# Fitting an antibody to the helices and loop of a DUF806 family protein

How does an antibody hold a surface where greasy side chains sit among charges of both signs? That was the problem posed by this site on a DUF806 family protein, where an acidic loop residue lies near helices bearing leucine, alanine, lysine and arginine. Covering the nonpolar parts risks stranding a charge or pressing it against its own kind.

Target sequence: MTPAAKIVGLLCSNADQLVGLKADNICAYKIDNENVDDQDVILVVSEDSAGEQEYGNDDVISILRRITIQFYYPLNYKGDMALTEKAVKAFLLARNIRCYVDAGHIMSPDSQNIIQTLKFNYREREE

Starting antibody Fv: VH: EVQLVQSGAEVKKPGASVKVSCKASGFAFIYSRIHWVRQRPGQGLEWIGWIDAEDGETMFDPKFQGKARITVDASISTAYLELSRLRSDDTAVYYCSREGGEYWGQGTLVTVSS VL: AVVMTQTPLSLPVTLGQPASISCKSSQSLSDEDLPAYLNWFQQRPGQSPKRLIYLVRRRSSGVPDRFSGSGSGTDFTLKISRVEAEDLGVYYCWQNSGNPYTFGQGTKLEIK

Predicted complex (target, then binder):
Amino acid sequence: MTPAAKIVGLLCSNADQLVGLKADNICAYKIDNENVDDQDVILVVSEDSAGEQEYGNDDVISILRRITIQFYYPLNYKGDMALTEKAVKAFLLARNIRCYVDAGHIMSPDSQNIIQTLKFNYREREE
Amino acid sequence: EVQLVQSGAEVKKPGASVKVSCKASGFAFIYSRIHWVRQRPGQGLEWIGWIDAEDGETMFDPKFQGKARITVDASISTAYLELSRLRSDDTAVYYCSREGGEYWGQGTLVTVSS
Amino acid sequence: AVVMTQTPLSLPVTLGQPASISCKSSQSLSDEDLPAYLNWFQQRPGQSPKRLIYLVRRRSSGVPDRFSGSGSGTDFTLKISRVEAEDLGVYYCWQNSGNPYTFGQGTKLEIK
């Protein structure tokens, strides 16, 4: 199971523990769900390069996995962006998935949507 | 359809142990935390603890630490509550529940009597 | 541990009239950076609990809109705009903001 699939699975399965998110709007790698509601925030989860590896007896025994979550807010979004993002951070932190970058809100040059980017890491044992 | 199906009623003597099961279906078990809740006759709900189905991490209300043990067998999507050194005041219905309480098992009556 | 205090413990009602149940926490359920994880459950006689409300004000799927939740900080309220016979039973608040998670004592909703 890829890191992105794990994060999407966690968030989709627990959408009612998150603020303002619909399971159908949480996607891996690209927006490809036919049931996406474009009047609400959309999350796209992707993978970054793996980080630090730990070795035992010349074998990798754990890997620092890195993922990116991009939040695409619709025009005239009326939800609480900060609260939604804080709930995602807190939910993932409770599972030892830590936010290490909060890029802030920017306007997409193409679509005029507000985009937020959060980056997370977690350690995965290979055994 | 999401279901949590619990094992049947148990009758135990004081000092014994009991293990109640909660079999899940219709959702991705590995992504969930499973809670156990006690309800003594005529009383309110009491939270016992949760287990994370992925890594087996647990959390307990302090009054159940050392009394209750929660485990999972992810291969059969099943959580377990084990109670030790049973006393008559452990007589209760025991419920399992998913994550935020959106789904509940049917309850398991555990009766402790001499 | 966070203590959840419900009032009243018994609430006699007339069908078709509103009902209101209070739940107070011994400390804030929302830190400045986090939402309040306050939930309401209904338990009819002989049945398992059923979640009505989560995140203070969100109705669970299939819950009628006569049920509403409100509140913040330490003070939370469940309201039923028009009580129906099927609403009779015991109502519990529950916080899953901080471990250990805790229930209120319950409020029994019953006919006058």

Residues are numbered sequentially along each chain, without an antibody numbering scheme. Those labelled VH or VL belong to the antibody, and the rest to the target. Every structure and outcome here was computed, and none was measured.

## 1. VH Arg33 and VL Arg58

The first design put glutamine in place of VH Arg33 and serine in place of VL Arg58. VH Arg33, in CDR-H1, hydrogen-bonded to the backbone of Ala94 but sat near the like charge of Arg95. VL Arg58, in CDR-L2, grazed Val19 and Gly20.

Predicted binding was essentially unchanged, so the starting antibody remained the running best. The glutamine gave up the hydrogen bond and only brushed Arg95, while the serine brushed Val19. Relief from repulsion may have offset the missing bond.

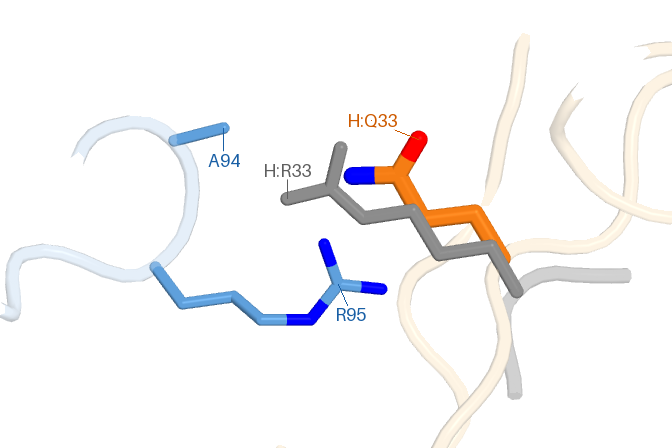
Glutamine in place of VH Arg33 near Ala94 and Arg95, with the old side chain gray, the new one orange and target residues blue. The close-ups each come from a single predicted structure, whose polar contacts are dashed; the text follows the consensus of the predictions, so the two can differ.

## 2. VH Ala28 and VL Arg58

Glycine went in place of VH Ala28, which lightly touched Ser13, and glutamine in place of VL Arg58, on the fringe of Val19 and Gly20.

The result was a predicted gain, and both mutations entered the running best. The glycine still skimmed Ser13, but the glutamine settled against Val19, plausibly a better neighbor for a neutral side chain. VH Arg98 also gained a salt bridge to Asp16, while VL Asp33 lost one to Lys86. Neither mutation could be credited alone.

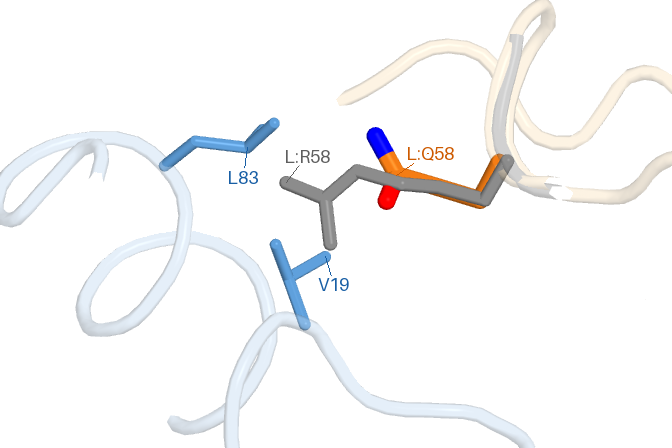
Glutamine in place of VL Arg58 near Val19 and Leu83, with the old binder laid onto the new pose.

## 3. VH Glu54

This design tried proline in place of VH Glu54, a CDR-H2 residue that formed a salt bridge with Lys6.

A large predicted loss followed, and the mutation was dropped. Proline made no lasting contact with the target. Losing the charge pair was the likely cause, although proline's ring may also have constrained the loop.

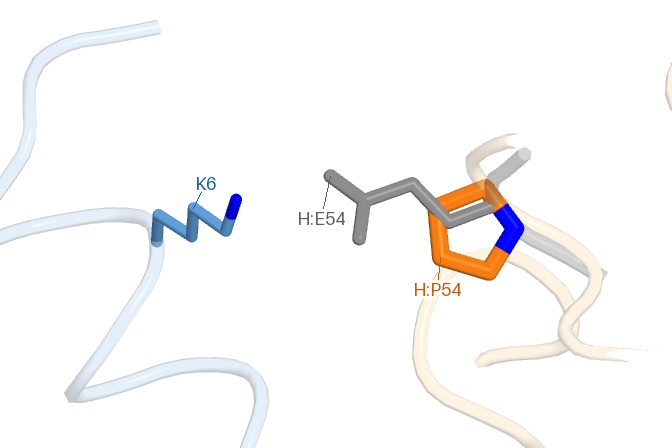
Proline in place of VH Glu54, shown with Lys6.

## 4. VL Asp33

Threonine was tested in place of VL Asp33 in CDR-L1, which by now only grazed Lys86.

The prediction hardly moved, and the running best stood. Threonine made the same faint contact, suggesting that the aspartate's charge contributed little in this pose.

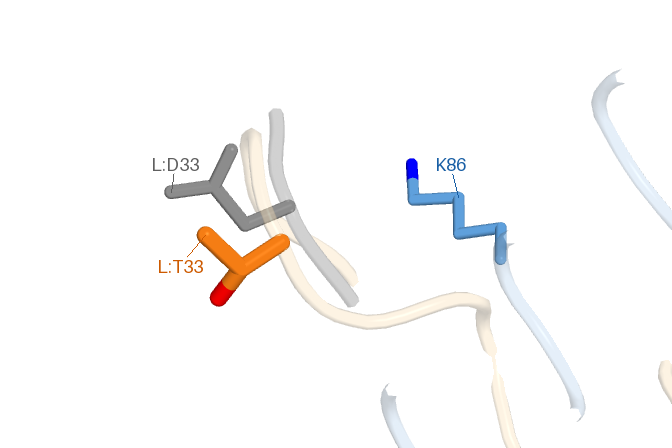
Threonine in place of VL Asp33, shown with Lys86.

## 5. VH Tyr31 and VH Glu99

Asparagine in place of VH Tyr31 was paired with methionine in place of VH Glu99. The tyrosine lay across Met1, Gly9, Leu10 and Ser13, with a backbone hydrogen bond to Asn14. The glutamate, in CDR-H3, rested against Asn14 and Gln17 and formed a salt bridge with Arg95.

The pair brought a large predicted loss and was discarded. The antibody could not be placed reliably, so no new contacts could be read. Removing a broad ring and a charge pair together probably cost too much.

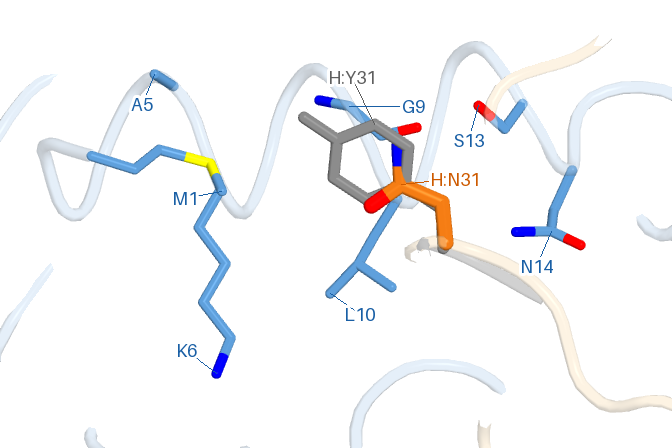
Asparagine in place of VH Tyr31, laid onto the earlier design's pose near Met1, Gly9, Leu10, Ser13 and Asn14.

## 6. VH Arg33

Here valine stood in place of VH Arg33, which bonded to the Ala94 backbone and leaned against Arg95 despite their shared charge.

This was a predicted loss, and arginine stayed. Valine scarcely reached Arg95, and the bridge from VH Arg98 to Asp16 disappeared. Glutamine had also forfeited the Ala94 bond in design 1 without a net cost, albeit beside another mutation, so valine's short, branched, nonpolar shape may have been the trouble.

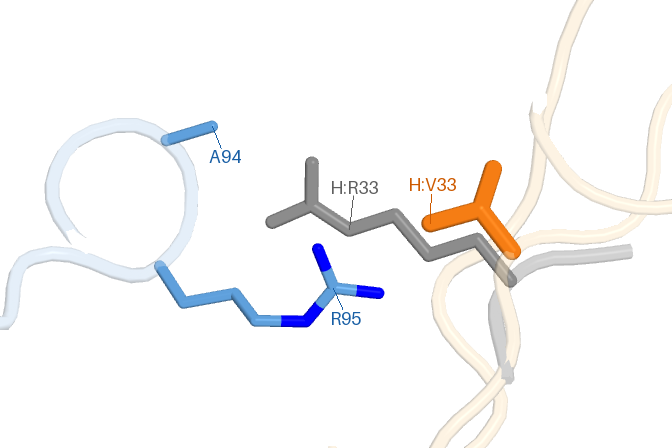
Valine in place of VH Arg33, shown with Ala94 and Arg95.

## 7. VL Glu32

The next mutation was aspartate in place of VL Glu32, which made a backbone hydrogen bond to Lys86.

There was no appreciable predicted change, and glutamate was retained. The bond survived, as one might expect when a contact does not depend on side-chain length.

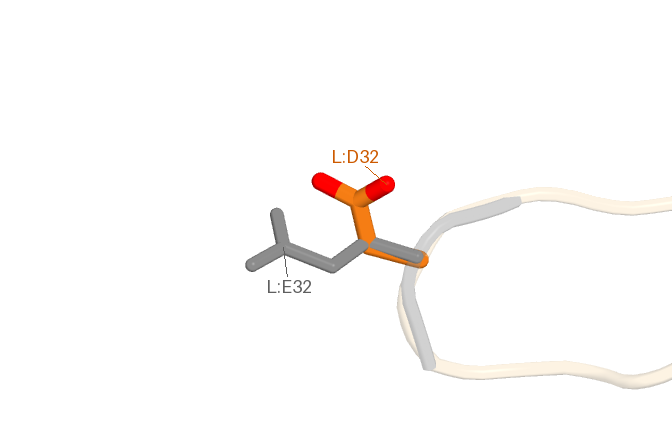
Aspartate in place of VL Glu32, with no target residue close enough to be drawn.

## 8. VH Tyr31 and VL Leu34

This design combined alanine in place of VH Tyr31 with tyrosine in place of VL Leu34. The old tyrosine covered Met1, Gly9, Leu10 and Ser13, and the leucine sat against Ala90.

The predicted loss was large, and neither mutation was kept. Alanine preserved the backbone bond to Asn14 but otherwise held only Leu10. The new VL tyrosine reached Leu93 as well as Ala90, which apparently could not make up for the surface uncovered in CDR-H1.

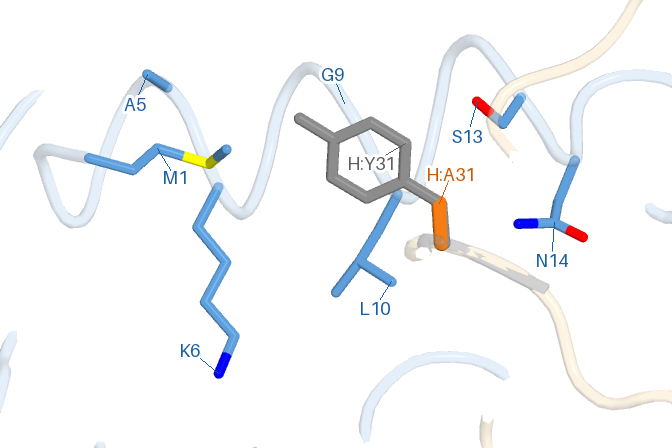
Alanine in place of VH Tyr31, shown with Met1, Gly9, Leu10, Ser13 and Asn14.

## 9. VH Glu99

Threonine was introduced in place of VH Glu99, the salt-bridge partner of Arg95 and a neighbor of Asn14 and Gln17.

On its own, this produced a large predicted loss and was set aside. Threonine kept only the Gln17 contact, and the pose shifted. VH Arg33 let go of Ala94 and VH Arg98 of Asp16, though CDR-L1 picked up contacts. The glutamate seemed to anchor the arrangement, perhaps partly by balancing the positive charges of Arg95 and VH Arg33.

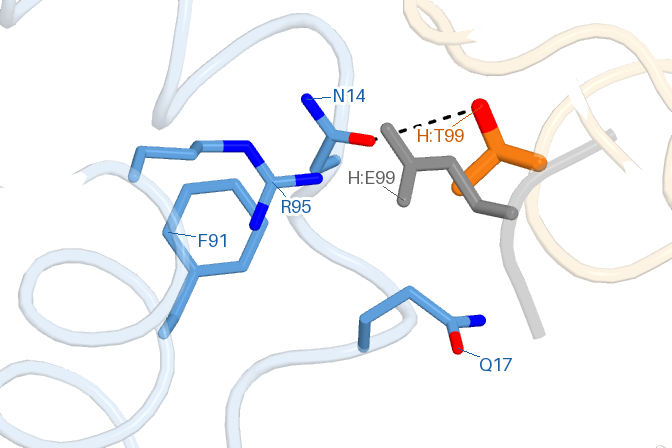
Threonine in place of VH Glu99, shown with Asn14, Gln17, Phe91 and Arg95.

## 10. VH Glu102

Methionine was placed in CDR-H3, in place of VH Glu102. That glutamate hydrogen-bonded to Gln17 and lay against the similarly charged Asp16.

The mutation gave a predicted gain and joined the running best. Methionine stayed against Asp16 without bringing a negative charge. Ending that repulsion probably outweighed the hydrogen bonds to Gln17 lost from this position, VH Gly100 and VL Arg51.

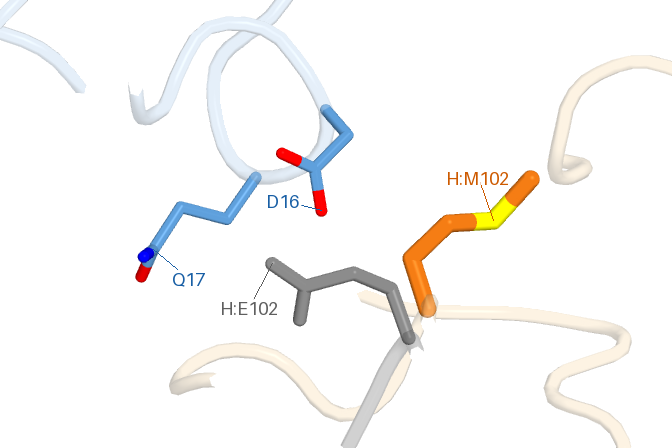
Methionine in place of VH Glu102, shown with Asp16 and Gln17.

## 11. VH Arg33 and VH Asp52

Tryptophan in place of VH Arg33 came with glutamate in place of VH Asp52. The arginine bonded to the Ala94 backbone beside Arg95, which the aspartate only just reached.

Together they caused a large predicted loss, leaving the running best untouched. No dependable binding geometry emerged. Larger side chains may have crowded the space around Arg95, but there were no contacts to confirm it.

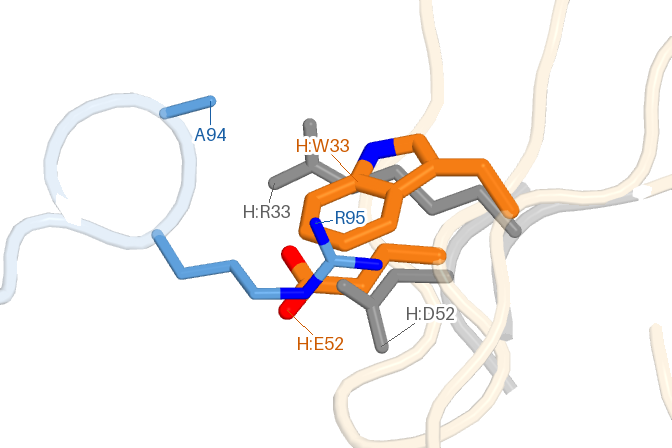
Tryptophan in place of VH Arg33 and glutamate in place of VH Asp52, laid onto the earlier design's pose near Ala94 and Arg95.

## 12. VH Gly28

Asparagine was tried in place of VH Gly28, at the margin of Ser13.

Predicted binding held level, so glycine remained. Asparagine touched Ser13 just as lightly, and a backbone bond appeared between VL Asp31 and Lys86 with no evident benefit. Position 28 looked too peripheral to matter much.

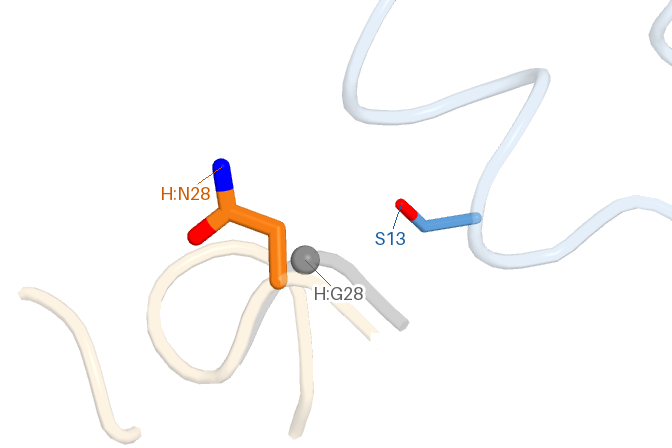
Asparagine in place of VH Gly28, shown with Ser13.

## 13. VH Tyr31 and VL Leu34

This design had phenylalanine in place of VH Tyr31 and lysine in place of VL Leu34. The tyrosine spanned Met1, Gly9, Leu10 and Ser13, with backbone bonds to Asn14 and now Arg95. The leucine contacted Ala90.

The pair was neutral in the prediction and was not adopted. Phenylalanine covered Met1, Lys6, Gly9 and Leu10 and kept the Asn14 bond, while lysine merely skirted Lys86 and Ala90. This suggested that the ring mattered more than its hydroxyl, and that close contact from VL position 34 was dispensable.

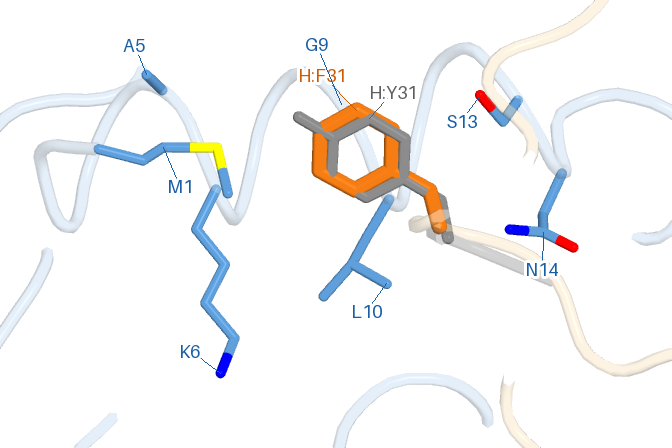
Phenylalanine in place of VH Tyr31, shown with Met1, Lys6, Gly9, Leu10, Ser13 and Asn14.

## 14. VH Tyr31 and VL Pro35

Serine went in place of VH Tyr31, whose ring stretched from Met1 to Ser13, and histidine in place of VL Pro35, which rested on Lys86 and Ala90.

A predicted loss kept both out of the running best. Serine retained just Leu10 and the Asn14 backbone bond. Histidine touched Leu83 and Lys86, while both it and VL Leu34 missed Ala90. The result fitted a need for the ring, though either mutation could have contributed.

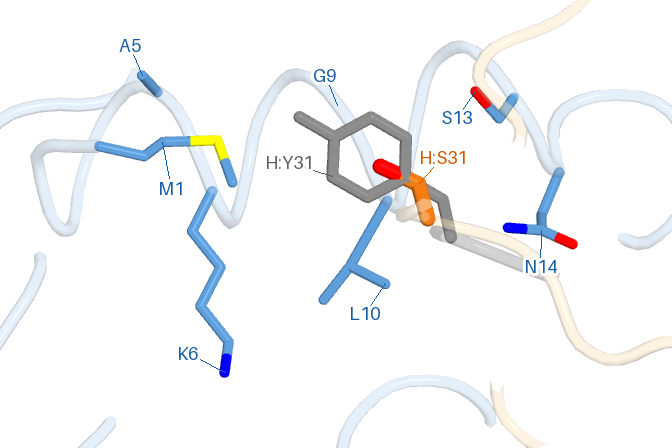
Serine in place of VH Tyr31, shown with Met1, Gly9, Leu10, Ser13 and Asn14.

## 15. VH Arg33 and VL Tyr54

Serine in place of VH Arg33 was combined with arginine in place of VL Tyr54. The old arginine bonded to the Ala94 backbone. The tyrosine, a framework residue, lay against Gln17 and hydrogen-bonded to the backbone of Leu18.

The outcome was a large predicted loss, and both were rejected. The modelled complex was too uncertain to interpret. Weakening the hold on a helix and the loop at once was a plausible cause.

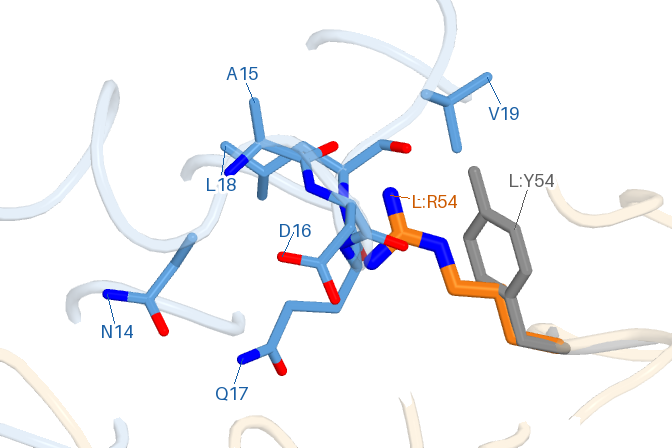
Arginine in place of VL Tyr54, laid onto the earlier design's pose near Asp16, Gln17, Leu18 and Val19.

## 16. VL Pro35 and VL Tyr54

This design put leucine in place of VL Pro35, which touched Lys86 and Ala90, and glutamate in place of VL Tyr54, which engaged Gln17 and Leu18.

It suffered a large predicted loss, and the running best stayed. Leucine contacted Leu83 and Lys86, again leaving Ala90 uncovered by positions 34 and 35. Glutamate touched Val19 but replaced neither tyrosine contact, and VH Met102 parted from Asp16. A new negative charge near that aspartate may have added to the damage.

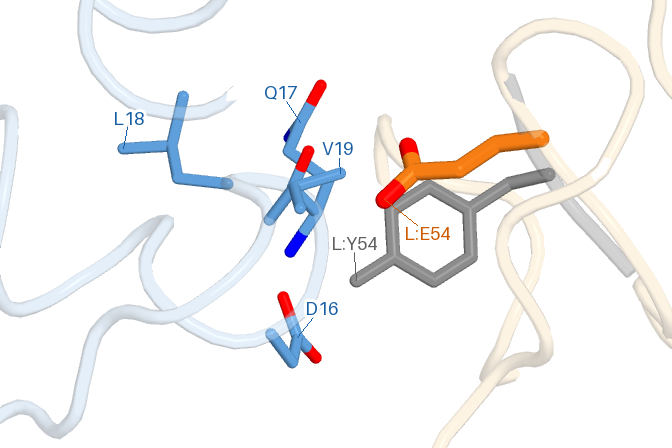
Glutamate in place of VL Tyr54, shown with Asp16, Gln17, Leu18 and Val19.

## What this target wants

The overall best was design 10, carrying VH Gly28, VH Met102 and VL Gln58. It showed a large predicted gain over the start, with a confidently modelled interface.

Final sequence: VH: EVQLVQSGAEVKKPGASVKVSCKASGFGFIYSRIHWVRQRPGQGLEWIGWIDAEDGETMFDPKFQGKARITVDASISTAYLELSRLRSDDTAVYYCSREGGMYWGQGTLVTVSS VL: AVVMTQTPLSLPVTLGQPASISCKSSQSLSDEDLPAYLNWFQQRPGQSPKRLIYLVRQRSSGVPDRFSGSGSGTDFTLKISRVEAEDLGVYYCWQNSGNPYTFGQGTKLEIK

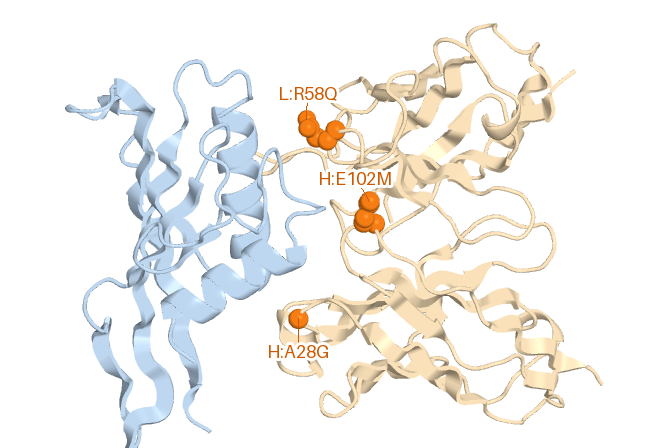
The whole final complex, with the target pale blue, the antibody pale orange and side chains that differ from the start as orange spheres.

The predictions favored complementary charges: glutamate at VH 54 for Lys6, glutamate at VH 99 for Arg95, and an uncharged methionine at VH 102 beside Asp16, which VH Arg98 bridged. They also favored an aromatic ring at VH 31 over the helix around Leu10, and a long polar side chain at VH 33. In VL, they supported Tyr54 against the Gln17–Leu18 loop, Pro35 against Lys86 and Ala90, and Gln58 beside Val19. The evidence for VH 31 and these VL positions came only from paired mutations.

VH 28 and VL 32, 33 and 34 appeared more forgiving. The changes to avoid, by these predictions, were shrinking the VH 31 ring, removing either anchoring glutamate, putting a short or very bulky residue at VH 33, and placing an acid next to Asp16.